The starting design was an antibody Fv modelled against a helical face of chorismate mutase from a Theionarchaea archaeon.

Target sequence: MTLKELREKIDEIDRQLLLLLEQRMVVVDDVRRIKHEQGLPIEDPEREKKVKNKKSSVLSPSDIEQIFDVIMSIAKHRQQEGL

Starting design: VH: EVQLVESGGGLVQPGGSLRLSCAASGFTVSKHHIHWVRQAPGKGLEWVAYILPLLDQISYADSVKGRFTISADTSKNTAYLQMNSLRAEDTAVYYCARPDSDSPNPLIFAYWGQGTLVTVSS VL: DIQMTQSPSSLSASVGDRVTITCRASQSVYRFLAWYQQKPGKAPKLLIYSASNLQSGVPSRFSGSRSGTDFTLTISSLQPEDFATYYCQQHFILPPTFGQGTKVEIK

Here is the predicted structure of the unmutated complex.
Amino acid sequence: MTLKELREKIDEIDRQLLLLLEQRMVVVDDVRRIKHEQGLPIEDPEREKKVKNKKSSVLSPSDIEQIFDVIMSIAKHRQQEGL
Amino acid sequence: EVQLVESGGGLVQPGGSLRLSCAASGFTVSKHHIHWVRQAPGKGLEWVAYILPLLDQISYADSVKGRFTISADTSKNTAYLQMNSLRAEDTAVYYCARPDSDSPNPLIFAYWGQGTLVTVSS
Amino acid sequence: DIQMTQSPSSLSASVGDRVTITCRASQSVYRFLAWYQQKPGKAPKLLIYSASNLQSGVPSRFSGSRSGTDFTLTISSLQPEDFATYYCQQHFILPPTFGQGTKVEIK
């Protein structure tokens, strides 16, 4: 397998990752809208802990935590801009 | 330049088998999501399955899972739909379709073949 | 699965008319909706994706809009070649699902 072929696989994986992140962001926007309508707290530390407490056969717990910290940080900033 | 041509449709009895082909030109089948979408006579569209050979990704509609098998032969630049245990409700025109190369979403069907008719009748 | 419901099932209009077709999703699909045109004996043709993005080569008289789970395809000035059946399709999650279709007939 050539370097070019491996890069083609990575490029398609990255495209799918971006789509999943986009889908995640619009669902999270909806969750926060519903929380606002119901008077629920924006921050939910127990939920955030559960999101980061995942397993992977390749990624370490520290890797997973760093990735989801960034994802959740971006999601929170989107909420502030939408206000 | 992008073309998809379906073949292999015909008349088959319930419980029978049929293999459809989707011959591609103007692009490399292995690098794209290739979908099958069907349309029963006088009715709407129903998604059936897709394959992305590049990443060995396959998915099926529940209505065909366990009976249909999607595959691709890179050397022939062709995707296939093997249909087993056929039922009357599988009667339809079968289209193959794919998204645009730079599409933001693989479920947006930019290119379609002209279809092949499968009739399942006693 | 997400059910897509179109209305009306058919309509008749004159050349030059403004035509609107509606599609409702059974749950939120956000902006992930496509519209297709299908003429008798032909494959569907993509018109609009992501609710409002016009596919390359599609005339600008076609437009799409979204309000919550309700989507509208608009033809601003109907042309004789616009006689067809129109389908919406959500592209948010698997399986992608289609509306039942709206047949547009030219008087």

Binder residues are marked HC (heavy chain) or LC (light chain) and numbered sequentially along each chain, not by an antibody scheme; unmarked residues belong to the target. All structures and outcomes were computed, with each verdict resting on a predicted interface and none on an experiment.

At one end of the site, HC Lys31 formed a salt bridge with Glu8. In CDR-H2, HC Leu52, Leu54 and Leu55 covered the patch formed by Lys9, Glu12 and Ile13, while HC Gln57 hydrogen-bonded to Gln16. CDR-H3 crossed the middle, where HC Ser103 made a backbone hydrogen bond to Arg15 and HC Asn105 rested on Leu19. At the far end, LC Tyr30 lay over Val26 and Val27 and hydrogen-bonded to Asp30, LC Arg31 paired with Glu22, LC Phe32 met Glu22 and Gln23, and LC Phe92 met Gln23. Each mutant was built on, and compared with, the best design so far, called the working design.

The first mutant changed HC proline 104 to isoleucine and HC leucine 107 to arginine, both in CDR-H3. Against the starting design, it won on predicted affinity and became the working design. HC Pro104 had only grazed Arg15 and Leu19, whereas isoleucine settled against both and reached Leu18. HC Arg107 brushed Leu19 and Gln23, and HC Pro106 gained contact with Leu19. Fuller hydrophobic cover of the target's leucines was a plausible explanation, although neither mutation was tested alone.

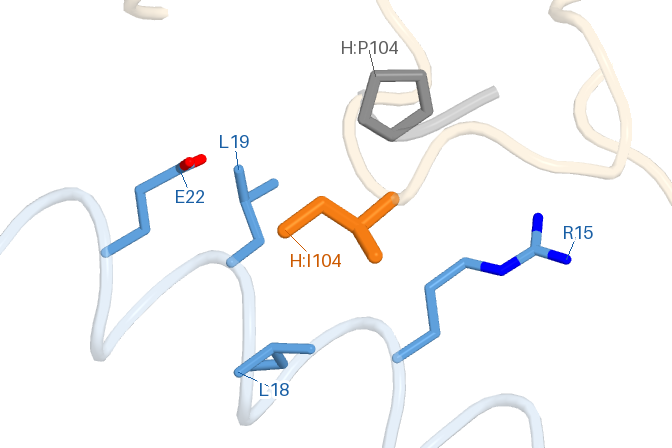
HC proline 104 to isoleucine beside Arg15, Leu18 and Leu19, with the old side chain gray, the new one orange and target residues blue. In every panel, a dashed line is a polar contact in that particular model; some don't hold up in repeat predictions, and the text doesn't count them.

With HC serine 103 to tyrosine and HC isoleucine 104 to valine, modelled binding underperformed the working design. The tyrosine touched Arg15 as lightly as serine did in this model. Valine, one carbon shorter than isoleucine, kept Leu18 and Leu19 but exchanged packing against Arg15 for a backbone hydrogen bond.

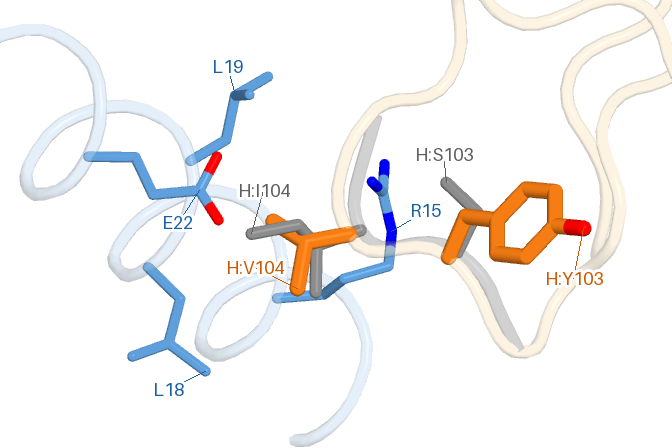
HC serine 103 to tyrosine and HC isoleucine 104 to valine, with Arg15, Leu18 and Leu19.

For HC leucine 52 to isoleucine, HC isoleucine 104 to proline and HC arginine 107 to glycine, affinity was estimated to be far lower than that of the working design. The antibody could not be placed reliably, so no new contacts could be read. The mutations had altered both the side chain resting on Glu12 and the one covering Arg15, Leu18 and Leu19, leaving the cause unresolved.

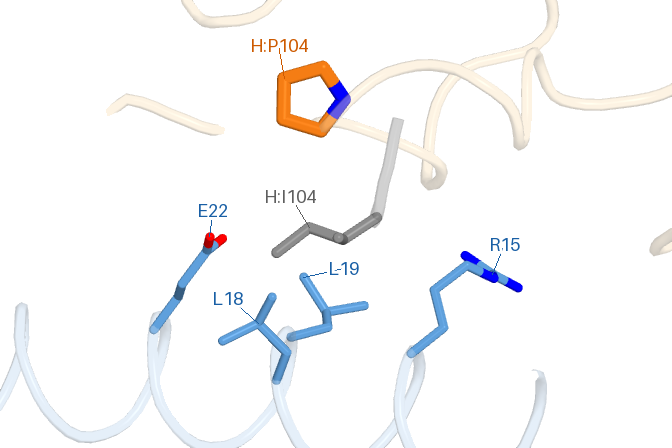
HC isoleucine 104 to proline, with Arg15, Leu18 and Leu19.

The next mutant combined HC proline 53 to leucine, HC asparagine 105 to tyrosine and LC tyrosine 30 to phenylalanine. It beat the working design on predicted affinity, and all three mutations were carried forward. HC Tyr105 kept the contact with Leu19 and extended to Glu22, adding packing and a hydrogen bond, as suits a ring tipped with a hydroxyl. LC Phe30 covered Val26, Val27 and Asp30 just as tyrosine had. HC residue 53 stayed off the target, although neighbouring HC Leu54 gained a backbone hydrogen bond to Lys9. The individual contributions could not be separated.

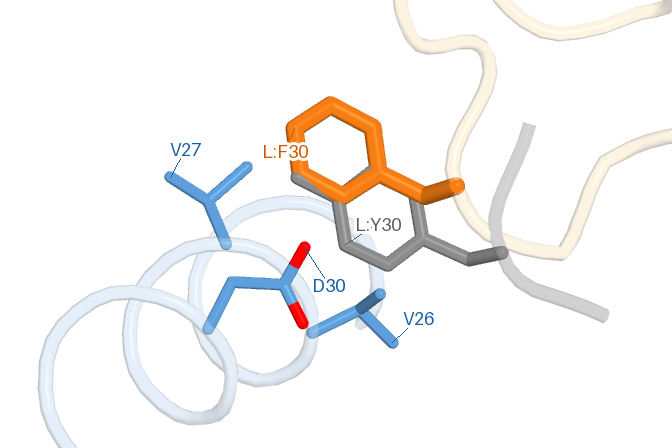
LC tyrosine 30 to phenylalanine, with Val26, Val27 and Asp30.

Changing HC serine 101 to tryptophan, HC tyrosine 105 to arginine and HC arginine 107 to isoleucine gave computed binding that fell far short of the working design. HC Arg105 only skimmed Arg15 and Glu22, suggesting that a charge complementary to the glutamate was no substitute for the ring. HC Trp101 scarcely reached Arg15, and HC Ile107 made no lasting contact. HC Ile104 also lost Leu18, and HC Lys31 its packing against Glu8.

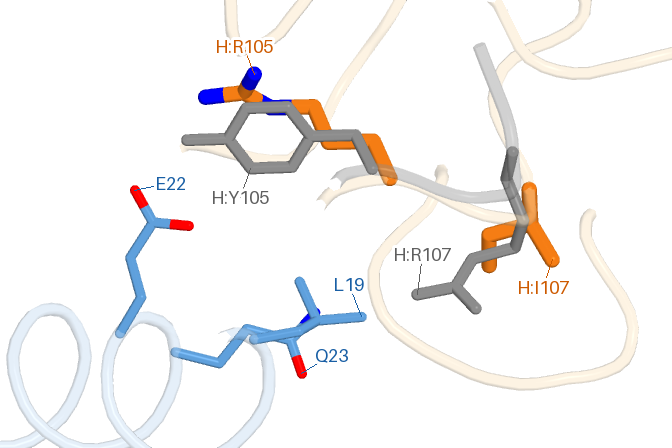
HC tyrosine 105 to arginine and HC arginine 107 to isoleucine, with Leu19, Glu22 and Gln23.

HC leucine 52 to phenylalanine with LC phenylalanine 92 to threonine was expected to have far lower affinity than the working design. No dependable binding arrangement emerged. The original side chains had lain against Glu12 and Gln23, respectively, so a disturbed fit at the former or lost aromatic cover at the latter could have been responsible.

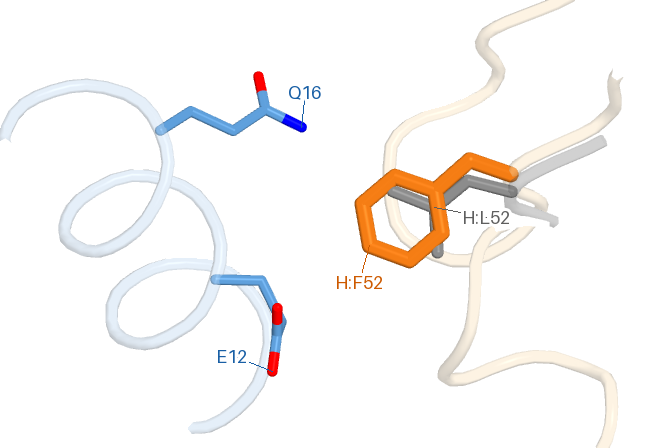
HC leucine 52 to phenylalanine, with Glu12 and Gln16.

The mutant carrying LC phenylalanine 32 to tyrosine and LC isoleucine 93 to threonine won on predicted affinity and replaced the working design. In CDR-L1, LC Phe32 had lain against Gln23 and Val26; tyrosine kept Gln23, gave up Val26 and hydrogen-bonded to Glu22. LC residue 93 had no persistent contact in either form. HC Leu54 gained Glu8, while LC Phe92 lost its backbone hydrogen bond to Gln23. Offering the carboxylate of Glu22 another hydroxyl may have helped, though this was not isolated.

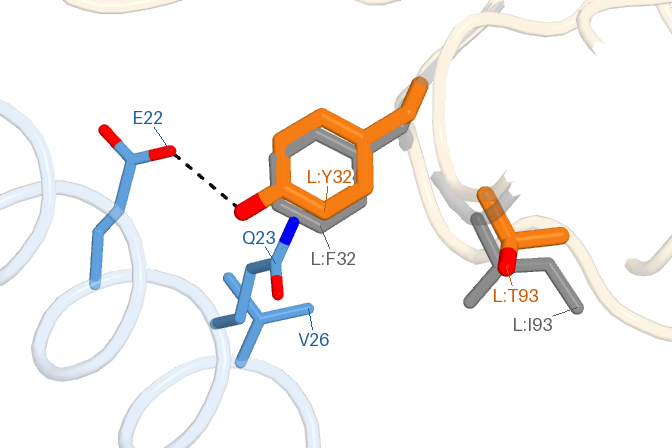
LC phenylalanine 32 to tyrosine and LC isoleucine 93 to threonine, with Glu22, Gln23 and Val26.

After HC leucine 55 to arginine and HC glutamine 57 to histidine, modelled binding greatly underperformed the working design. The position of the antibody became uncertain. HC Leu55 had sat against Lys9, Glu12 and Ile13, and HC Gln57 had hydrogen-bonded to Gln16. Despite their charges, lysine and glutamate have aliphatic stems, which together with Ile13 probably suited a compact hydrophobic partner.

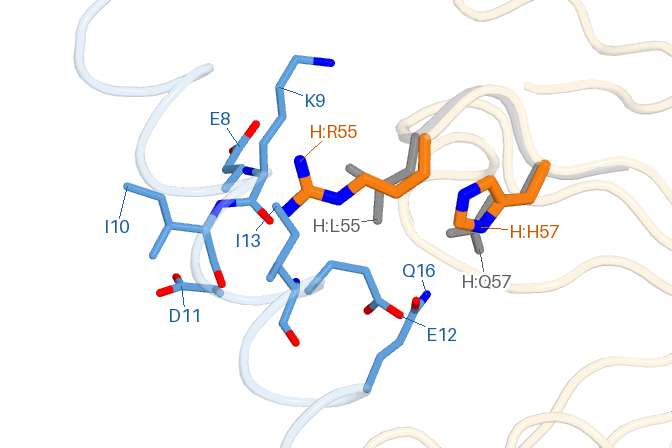
HC leucine 55 to arginine and HC glutamine 57 to histidine, laid onto the earlier design's pose near Lys9, Glu12, Ile13 and Gln16.

For HC leucine 55 to asparagine with HC tyrosine 105 to asparagine, estimated affinity was far below that of the working design. Again the complex could not be modelled with confidence. Small polar amides had replaced both the leucine beside Ile13 and the ring over Leu19, plausibly weakening two hydrophobic contacts at once.

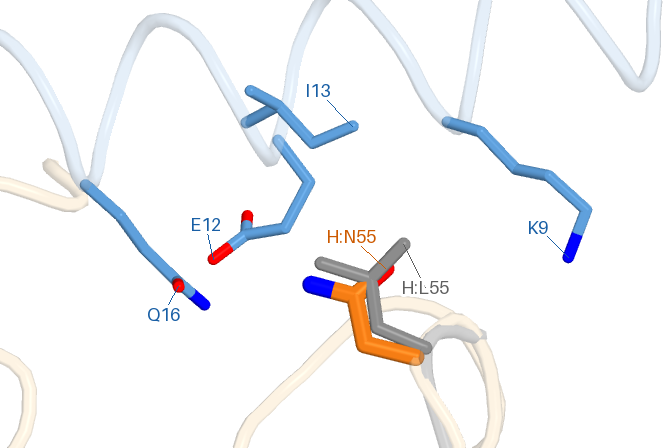
HC leucine 55 to asparagine, laid onto the earlier design's pose near Lys9, Glu12 and Ile13.

HC serine 103 to tyrosine and HC isoleucine 104 to valine were then applied to the newer working design, and lost heavily on predicted affinity. HC Tyr103 preserved the backbone hydrogen bond to Arg15, which requires no particular side chain. HC Val104 retained only Leu19, losing Arg15 and Leu18. This reduced cover may explain why the pair cost more here than before.

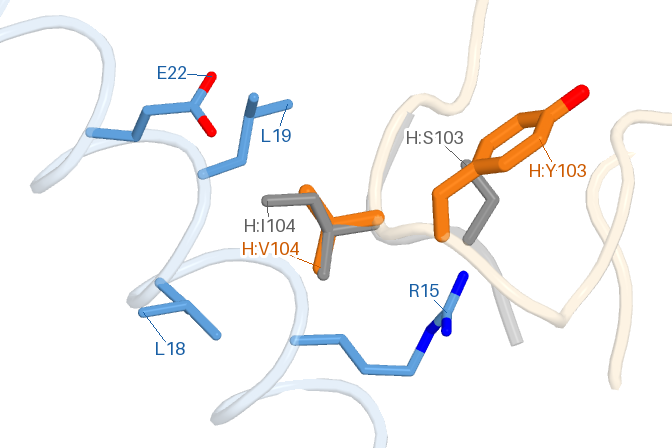
HC serine 103 to tyrosine and HC isoleucine 104 to valine, with Arg15, Leu18, Leu19 and Glu22.

With HC leucine 52 to threonine, HC leucine 55 to proline and HC proline 106 to arginine, computed binding trailed the working design by a wide margin. The model gave no trustworthy placement. The replaced residues had supplied nonpolar contact around Glu12, Ile13 and Leu19, and moving prolines into and out of loops may also have changed their shapes.

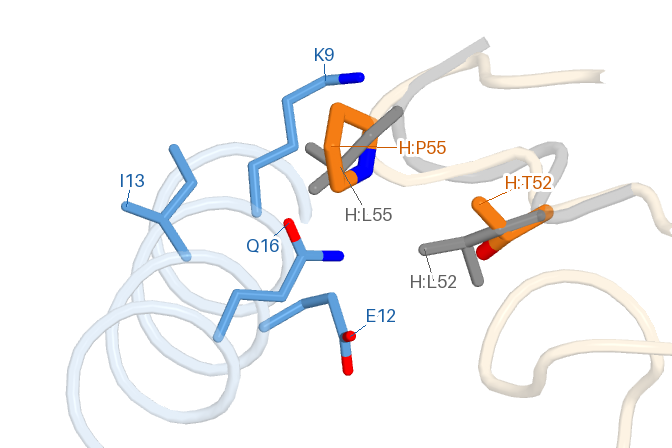
HC leucine 52 to threonine and HC leucine 55 to proline, laid onto the earlier design's pose near Lys9, Glu12 and Ile13.

Two reversions, HC isoleucine 104 to proline and LC phenylalanine 30 to tyrosine, gave a lower estimated affinity than the working design. Proline lost Leu18 and only glanced off Arg15 and Leu19, and HC Leu54 lost Glu8. Since LC Tyr30 covered the same residues as phenylalanine, HC position 104 was the likelier source of the decline.

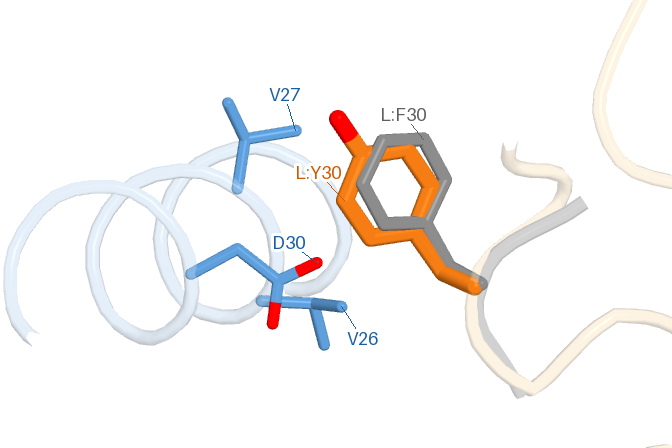
LC phenylalanine 30 to tyrosine, with Val26, Val27 and Asp30.

HC isoleucine 104 to valine with HC tyrosine 105 to asparagine lost to the working design on predicted affinity. This time valine maintained contact with Arg15, Leu18 and Leu19, while asparagine kept Leu19 but no longer reached Glu22. Backbone hydrogen bonds appeared between HC Ser101 and Arg15 and between LC Phe92 and Gln23, but apparently did not compensate for the smaller side chains.

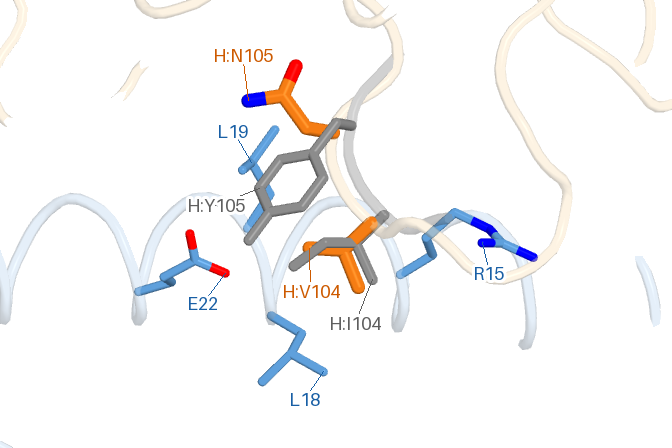
HC isoleucine 104 to valine and HC tyrosine 105 to asparagine, with Arg15, Leu18, Leu19 and Glu22.

Pairing HC leucine 55 to isoleucine with HC isoleucine 104 to valine gave modelled binding that underperformed the working design. HC Ile55 preserved the contacts with Lys9, Glu12 and Ile13, consistent with that patch accepting an aliphatic side chain of leucine's size. HC Val104 held only Leu19, and HC Lys31 lost its packing against Glu8.

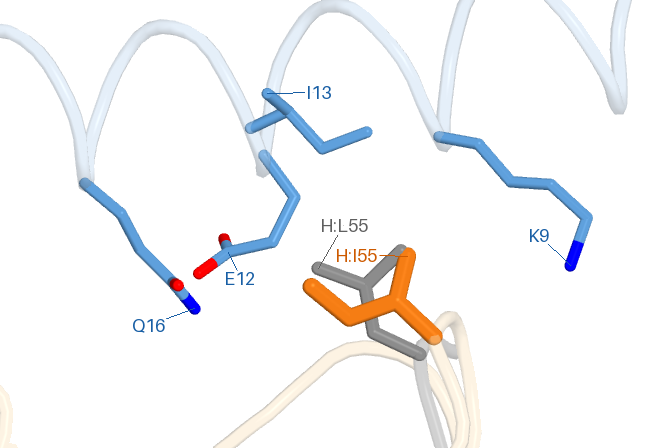
HC leucine 55 to isoleucine, with Lys9, Glu12 and Ile13.

For HC tyrosine 105 to glycine and LC arginine 31 to lysine, expected affinity was far lower than that of the working design. Glycine gave up both Leu19 and Glu22. LC residue 31, by now peripheral, merely shifted from grazing Val26 to grazing Glu22. HC Ile104 lost Arg15, and HC Lys31 and HC Leu54 no longer lay against Glu8, suggesting that removing the ring loosened the wider interface.

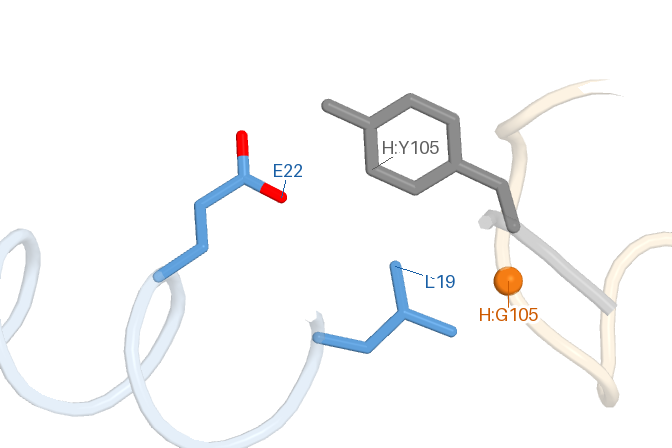
HC tyrosine 105 to glycine, with Leu19 and Glu22.

The mutant with HC leucine 55 to phenylalanine, HC tyrosine 105 to lysine and HC arginine 107 to tyrosine lost by a large margin on predicted affinity. Its placement was too uncertain to yield contacts. Phenylalanine may have been too bulky for the patch at Ile13, and lysine lacked the ring that had spanned Leu19 and Glu22, but the three effects could not be disentangled.

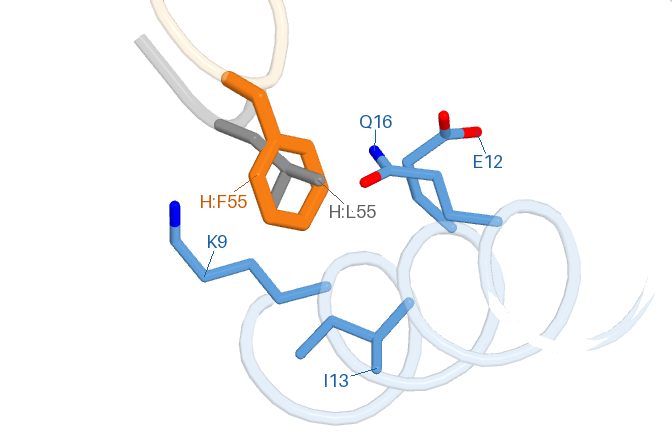
HC leucine 55 to phenylalanine, with Lys9, Glu12 and Ile13.

The best design overall was therefore the one that introduced LC Tyr32 and LC Thr93, on top of HC Leu53, HC Ile104, HC Tyr105, HC Arg107 and LC Phe30. Its interface was modelled with confidence, and its predicted binding was far better than that of the starting design.

Final design: VH: EVQLVESGGGLVQPGGSLRLSCAASGFTVSKHHIHWVRQAPGKGLEWVAYILLLLDQISYADSVKGRFTISADTSKNTAYLQMNSLRAEDTAVYYCARPDSDSIYPRIFAYWGQGTLVTVSS VL: DIQMTQSPSSLSASVGDRVTITCRASQSVFRYLAWYQQKPGKAPKLLIYSASNLQSGVPSRFSGSRSGTDFTLTISSLQPEDFATYYCQQHFTLPPTFGQGTKVEIK

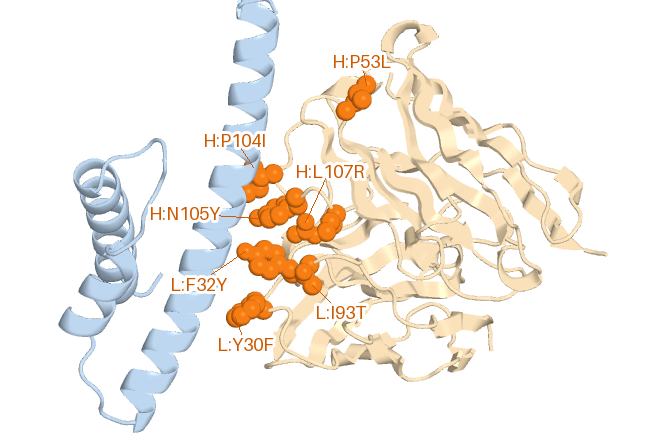
The whole final complex, with the target pale blue, the binder pale orange and side chains that differ from the start as orange spheres.

Taken together, the predictions favored hydrophobic cover along this helical face, supported by polar contacts to its charged and amide side chains. In the centre, they favored isoleucine at HC 104 over Arg15, Leu18 and Leu19, tyrosine at HC 105 spanning Leu19 and Glu22, and proline at HC 106. Around Lys9, Glu12 and Ile13, the preferred design kept leucines at HC 52, 54 and 55, flanked by HC Lys31 pairing with Glu8, despite the like charge of nearby Lys4, and HC Gln57 bonding to Gln16. At the other end it used aromatic rings: LC Phe30 over Val26 and Val27, LC Phe92 against Gln23, and LC Tyr32 donating a hydrogen bond to Glu22.

Because mutations always came in combination, the cautions applied to patterns more than to single residues. The predictions disfavored valine or proline at HC 104 and small or basic residues at HC 105. They weighed most heavily against replacing HC Leu52, or giving HC 55 a charged, polar, aromatic or proline residue, since every such mutant left the model without a reliable complex.